Reshaping a nanobody against a Wzt C-terminal domain protein

How does a binder grip a surface where opposite charges sit among hydrophobic side chains? This site, on a Wzt C-terminal domain-containing protein from Nitrospirales, mixes arginines and aspartates with phenylalanines and a leucine, spread over strands and loops. Covering a charged group strips away its water, a cost that a well-placed partner can repay, while nonpolar patches call for a close fit in shape.

The target sequence, which may be one domain of the protein, is: MSLRPSLQAIVVCDTIIEDRNTGKKSLVGIFTHLASKAFPCNYPSMSIYFCVTDAEGDYTFSLTLVHLDQNKQIAENTLPTITIKNRLQIVDYGITILHVQFQSPGRYDFRLFANNEFIGNKDFVVIQAKQPAQHSPNL

The starting nanobody (VHH) is: DVQLQESGGGLVQAGGSLRLSCAASGSISSLNIVGWWRQAPGKEREFVARIDSSGRIDLADSVKGRFTISIDSAENTLALQMNRLKPEDTAVYYCFAFKNTDYWGQGTQVTVSS

Predicted starting complex, target first:
């Protein structure tokens, strides 16, 4: 029976690049929001970087993307099963979802699971691109 | 599994207040996301308020400034304080929780008369 991993970090970005010589990862296009003038809109690639410790055994990590305000899952991906041999290791991984379609603005949440057990989440906002003349309070 | 039960609904005049409570079969503080949704007749269920796993509170734009969501750890309940109620707030209000999967209460009716 595998230990429940302890989530150390979770980051949403456009893509993850790994240096072939060092094995270090670079997170490209970290965002807290996405903007679109029109919906539905398509986003070609999104990635989740995550880092865990206190894991030993076989793990299937999976990711779901949920529109929180509609409580609707809009995307998912699952890594192949991996083995973590030493609970003292700090290990990191990336999961990418391609061709995500956003039907509407709102708050979206990436939910990360290990062996179908929730271990953490990261949210972001998709906004309607605004008109140039936004109303300002008389301040 | 988590069981959720709402209470505190009823009939109230416009401008009035109600406080909804949601009791959980386990510890509410152990749930990762808790919140309130509502469904008006002939409409789809819509988001009202949420507390996420980091303690961040989100409210639907239509209720900001009027509704407050909180957890009462001593009573083990999730609360929704609804002030300055409007007829368009009339709906069945559902308690919601996420812990590995979604859990929903049975709902409590709130009716706001004009």

All structures here are computed, as is every verdict on whether binding rises, falls or holds; nothing is measured. Residues are numbered sequentially along each chain, without an antibody numbering scheme.

In the starting model, the binder's CDR1 and CDR3 loops meet the area around the target's Phe118, and CDR2 faces the target's Asp69, Arg107 and Asp123. From the binder's framework, Trp37 rests against the target's Gln70 and Asn71, and Phe47 against Asp69. Each step mutates the baseline, meaning the best design so far, and is compared with it.

Step 1. R56S changes the binder's Arg56, in CDR2, which forms a salt bridge with the target's Asp123 and lies near the like-charged Arg107. Predicted binding is greatly reduced, and the mutation is dropped. The variant has no reliable docked position, so its contacts cannot be read. Serine gives up both length and positive charge, and either may matter here.

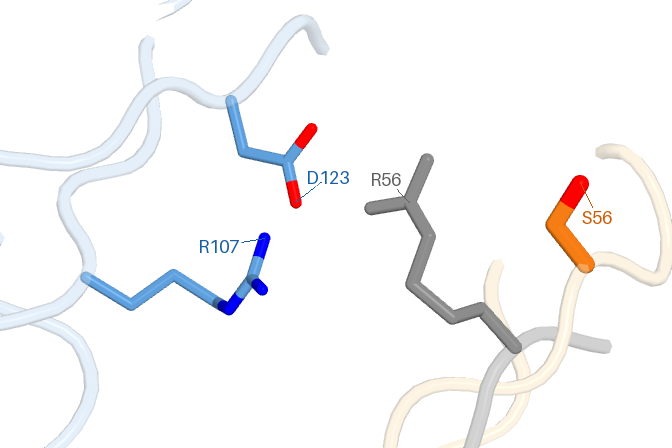
R56S beside the target's Arg107 and Asp123, with the old side chain in gray, the new one in orange and target residues in blue. Dashes in these pictures mark polar contacts in a single prediction; some don't hold up in repeat predictions, and the text doesn't count them.

Step 2. N100R alters CDR3, where the binder's Asn100 lies against the target's Glu117 and hydrogen-bonds to the backbone of Phe118. The result is a large reduction in predicted binding, so Asn100 stays. No dependable complex emerges. Arginine might seem a natural partner for a glutamate, but a backbone hydrogen bond needs precise spacing, which the longer side chain probably cannot provide.

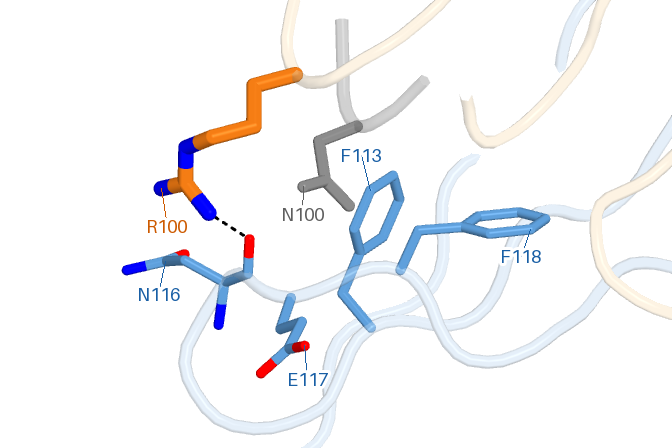
N100R with the target's Phe113, Asn116, Glu117 and Phe118.

Step 3. N32G + F98M changes two binder residues that touch the target's Phe118: Asn32 in CDR1, and Phe98 in CDR3, which also packs against Arg111 and Phe113. Predicted binding falls sharply, and both mutations are discarded. The placement of the binder becomes uncertain. Glycine removes a side chain and methionine replaces a flat ring with a flexible chain, so either could loosen the packing.

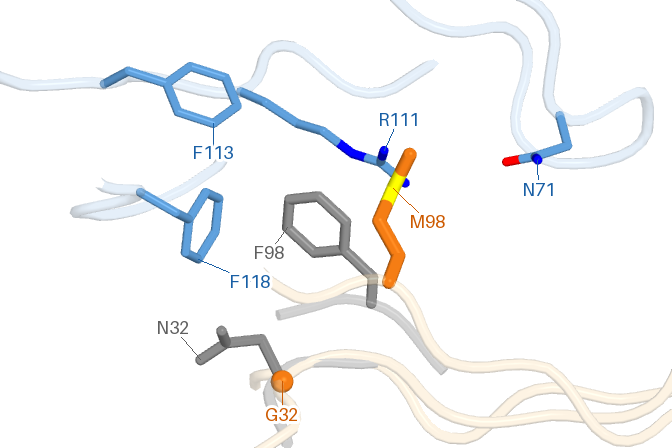
N32G + F98M laid onto the earlier pose, with the target's Asn71, Arg111, Phe113 and Phe118.

Step 4. D102Q replaces the binder's Asp102, a CDR3 residue that hydrogen-bonds to the target's Asn71 and forms a salt bridge with Arg111. The baseline stands, because predicted binding is much reduced. The model offers no trustworthy arrangement for this variant. Glutamine can still make hydrogen bonds, but it is neutral and longer, which suggests that aspartate's charge or short reach matters.

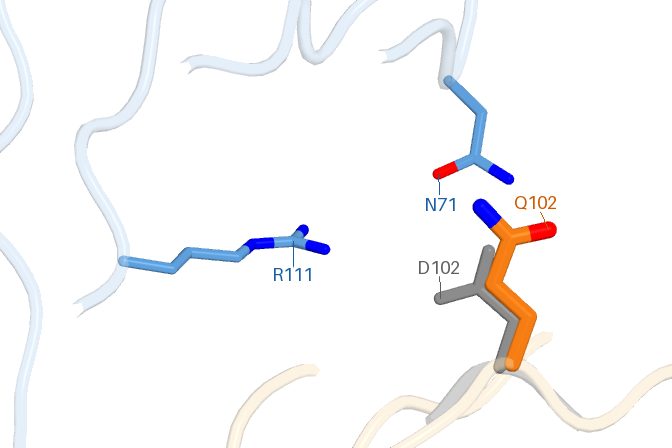
D102Q superimposed on the earlier pose, near the target's Asn71 and Arg111.

Step 5. R50K exchanges one positive residue for another in CDR2. The binder's Arg50 packs against the target's Leu68, forms a salt bridge with Asp69 and sits near Arg107. Predicted binding is strongly reduced, and arginine is retained. The lysine variant finds no convincing fit. Charge alone is apparently insufficient: arginine's flat guanidinium group offers more hydrogen-bond donors and a broader packing face than lysine's amine.

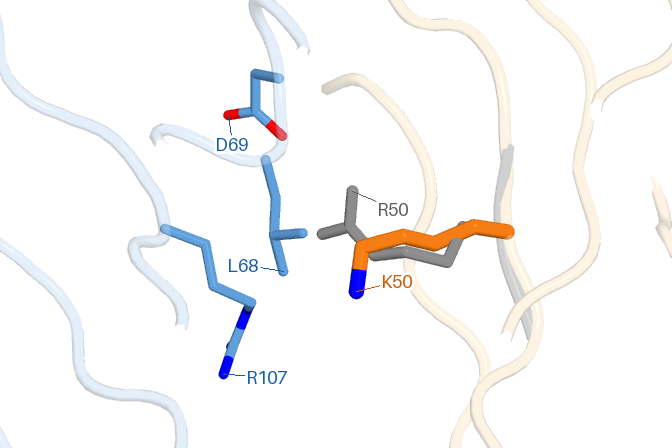
R50K placed on the earlier pose, with the target's Leu68, Asp69 and Arg107.

Step 6. N32Y + I33E changes neighbors in CDR1. The binder's Asn32 rests on the target's Phe118, while Ile33 only grazes Asp109 and Arg111. Predicted binding is improved, and this double mutant becomes the baseline. Tyr32 keeps the Phe118 contact and adds a hydrogen bond to the target's Arg4, and Glu33 forms a salt bridge with Arg111. Ring against ring and acid against base are both plausible gains, though their contributions cannot be separated. They come despite the binder's Asp58 now lying close to the target's like-charged Asp69.

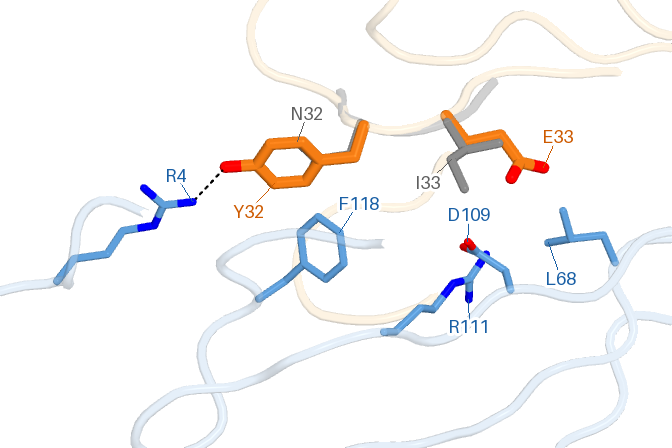
N32Y + I33E among the target's Arg4, Leu68, Asp109, Arg111 and Phe118.

Step 7. E33Y + R56K replaces the binder's Glu33, paired with the target's Arg111, and Arg56, paired with Asp123 and close to Arg107. Predicted binding is essentially unchanged, so the baseline keeps Glu33 and Arg56. Tyr33 trades the salt bridge for packing on the target's Leu68 and Asp109 and hydrogen bonds to Asp109 and Asn121. Lys56 preserves the Asp123 bridge and leans on Arg107. Elsewhere, the binder's Asp58 is no longer near Asp69, but its Phe98 loses touch with the target's Phe113, and its Asn100 with Glu117. Gains and losses may simply cancel. Set against step 1, this suggests that position 56 accepts a long, positive side chain other than arginine.

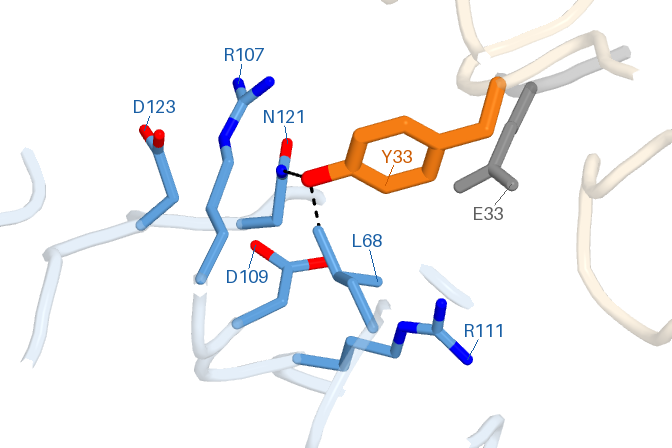
E33Y with the target's Leu68, Arg107, Asp109, Arg111, Asn121 and Asp123.

Step 8. L31F enlarges the binder's Leu31, a CDR1 residue with no consistent target contact. Predicted binding stays about level, and the mutation is not kept. Phe31 does not engage the target either, so the added hydrophobic surface presumably has nothing to pack against.

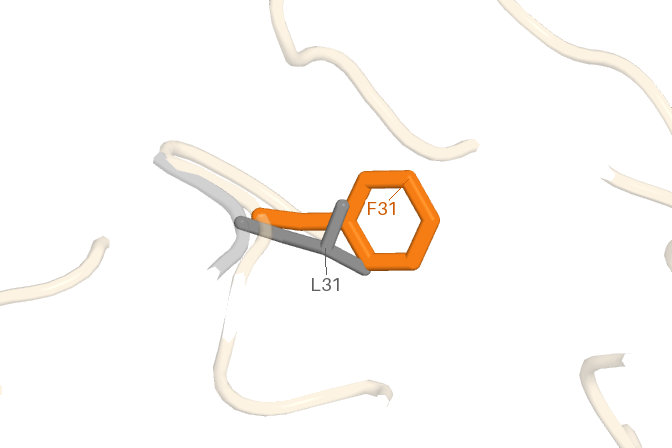
L31F, with no target residue close enough to be drawn.

Step 9. F98R + K99M acts on CDR3, where the binder's Phe98 sits against the target's Arg111, Phe113 and Phe118, and Lys99 has no lasting contact. The pair is rejected, with predicted binding heavily reduced. No well-defined complex is obtained. A positive charge placed beside Arg111 and the aromatic rings is a likely cause, although an effect of Met99 on the loop cannot be excluded.

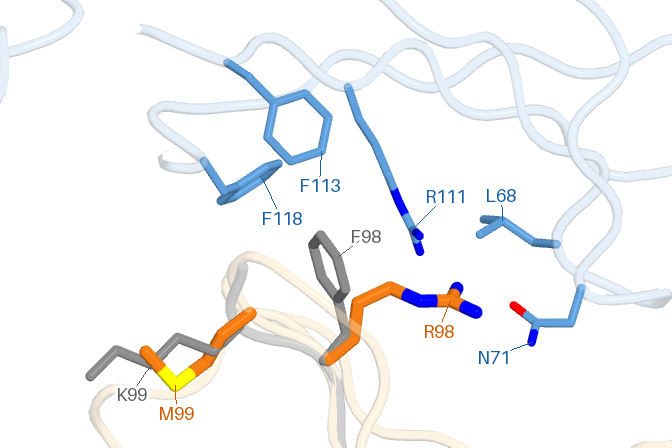
F98R + K99M overlaid on the earlier pose, with the target's Leu68, Asn71, Arg111, Phe113 and Phe118.

Step 10. F98Q + N100S replaces the same binder ring along with Asn100, which touches the target's Glu117 and bonds to the Phe118 backbone. Predicted binding drops steeply, and neither mutation is carried forward. The binder's position is unresolved. Glutamine is a poor substitute for an aromatic face, and serine may be too short to reach the backbone; either could account for the loss.

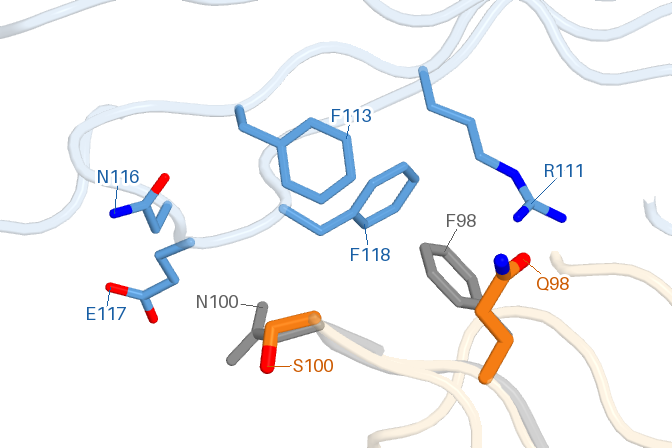
F98Q + N100S set on the earlier pose, with the target's Arg111, Phe113, Asn116, Glu117 and Phe118.

Step 11. R50T shortens the binder's Arg50, which in this baseline hydrogen-bonds to the backbone of the target's Leu68, as well as packing on that residue and pairing with Asp69. Predicted binding is far below the baseline's, so Arg50 remains. The variant cannot be placed with confidence. Threonine, short and neutral, probably cannot reproduce these interactions.

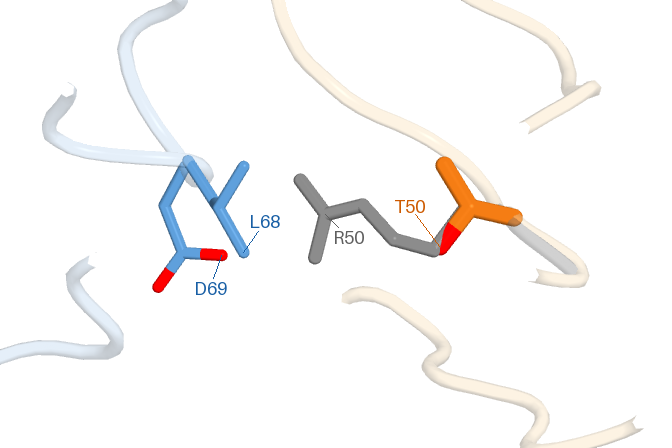
R50T laid onto the earlier pose, beside the target's Leu68 and Asp69.

Step 12. Y32R replaces the binder's Tyr32, which packs on the target's Phe118 and hydrogen-bonds to Arg4. This brings a severe reduction in predicted binding, and tyrosine is kept. There is no credible docked model to inspect. Arginine removes the aromatic ring and would put a positive charge near Arg4, so poorer packing and repulsion are both possible.

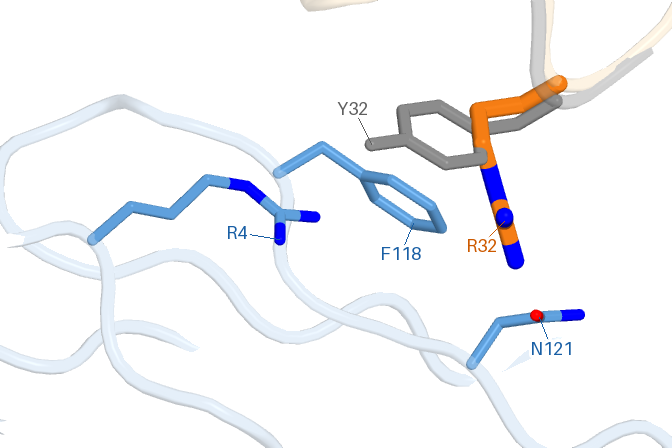
Y32R near the target's Arg4, Phe118 and Asn121.

Step 13. R50K returns, now in the presence of Tyr32 and Glu33, with the binder's Arg50 engaging the target's Leu68 and Asp69. Once more predicted binding is greatly reduced and the mutation is dropped. The docking is again unreliable. With lysine failing in both backgrounds and threonine failing too, this position appears to need arginine's particular geometry.

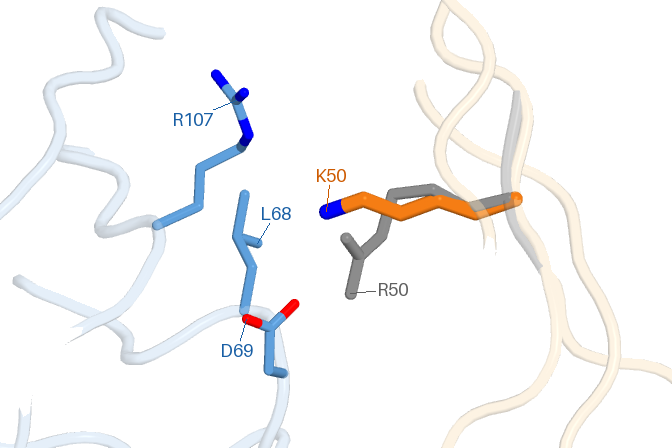
R50K superimposed on the earlier pose, with the target's Leu68, Asp69 and Arg107.

Step 14. S53K puts a positive charge in CDR2 at the binder's Ser53, which makes no steady contact with the target. Predicted binding improves, and Lys53 joins the baseline. The lysine has no regular partner on the target either, so the contacts do not explain the gain. An effect on loop shape or long-range electrostatics is conceivable.

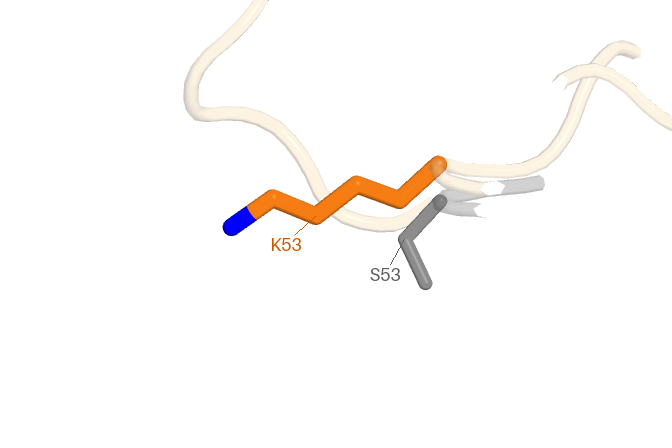
S53K, with no target residue near enough to be shown.

Step 15. N100Y places a large ring at the binder's Asn100, which lies along the target's Glu117 and hydrogen-bonds to the Phe118 backbone. Predicted binding is reduced by a wide margin, leaving the baseline as it is. The model does not settle on a binding mode. As with arginine in step 2, a bulky side chain probably fits poorly where a compact amide meets the target's backbone.

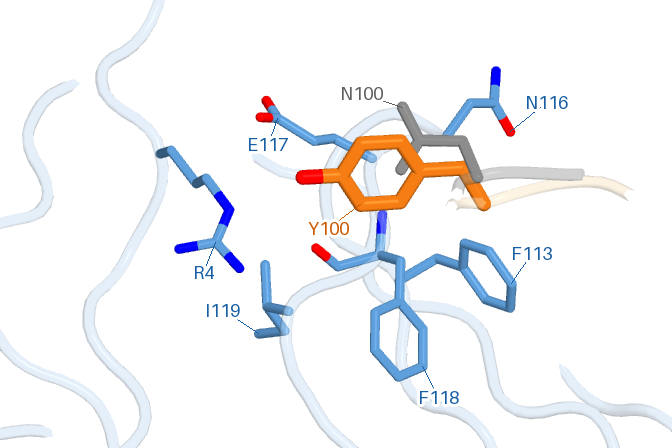
N100Y with the target's Arg4, Phe113, Asn116, Glu117, Phe118 and Ile119.

Step 16. D52L removes a negative charge from CDR2. The binder's Asp52 has no steady contact in this baseline, though it lay near the target's Asp123 in the starting model. With leucine, predicted binding is improved, and the variant becomes the baseline. Leu52 packs against the target's Arg107, as the binder's Asp58 now does too, and Asp58 no longer sits close to Asp69. An arginine has a hydrocarbon stem and a flat face, so nonpolar contact with it may serve better than an unpaired acid. Meanwhile the binder's Asn100 loses its contact with Glu117, and Arg56 its bridge to Asp123, so that bridge is apparently dispensable in this background.

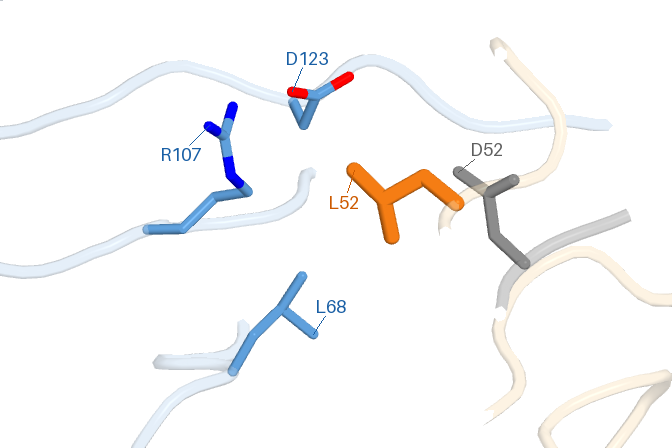
D52L with the target's Leu68, Arg107 and Asp123.

Step 17. F96S + F98L removes two rings from CDR3. The binder's Phe96 just brushes the target's Asn71, while Phe98 packs on Arg111 and Phe118. Predicted binding is sharply reduced, and both phenylalanines stay. No clear docked arrangement results. Leucine is hydrophobic but lacks a flat face to lay against an arginine or a ring, and losing Phe96 may also unsettle the binder's own packing.

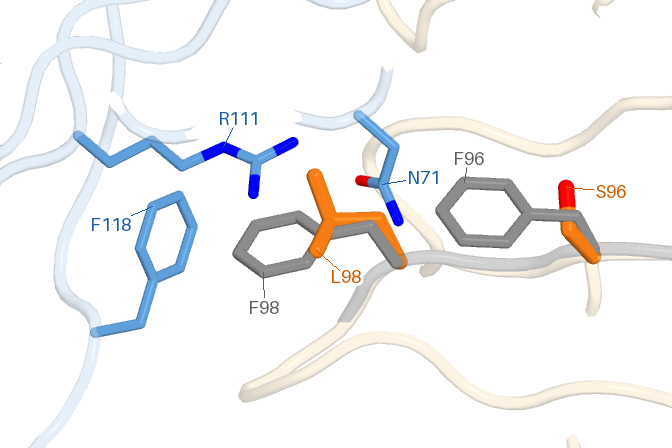
F96S + F98L overlaid on the earlier pose, with the target's Asn71, Arg111 and Phe118.

The best design overall is the baseline from step 16, carrying N32Y + I33E + D52L + S53K. Its predicted binding is greatly improved over the start, and its modelled interface is of moderate confidence.

Its sequence is: DVQLQESGGGLVQAGGSLRLSCAASGSISSLYEVGWWRQAPGKEREFVARILKSGRIDLADSVKGRFTISIDSAENTLALQMNRLKPEDTAVYYCFAFKNTDYWGQGTQVTVSS

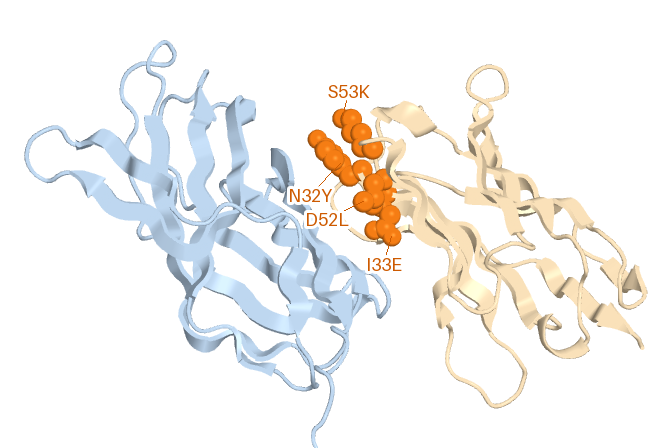
The final complex, with the target in pale blue, the binder in pale orange and the side chains that differ from the start as orange spheres.

For this target, the predictions favor aromatic cover for its Phe118, supplied by the binder's Tyr32 and Phe98, with Phe98 also lying against Arg111. Every variant that replaces Phe98 fares far worse, though each carries a second mutation. They favor Glu33 as a partner for the target's Arg111, with tyrosine a possible alternative, and Asp102 to hydrogen-bond with Asn71. The target's Leu68 to Asn71 loop is held by the binder's Arg50, Trp37 and Phe47, although the latter two are untested. The target's Arg107 is best met with both packing and charge, from Leu52 and the salt-bridging Asp58, with a long, positive residue at position 56 alongside. Lys53 is favored for reasons that remain unclear.

The predictions argue against lysine or threonine at binder position 50, serine at 56, arginine at 32, bulky replacements for Asn100 and glutamine at 102. Extra bulk at position 31, out of the target's reach, brings no predicted gain.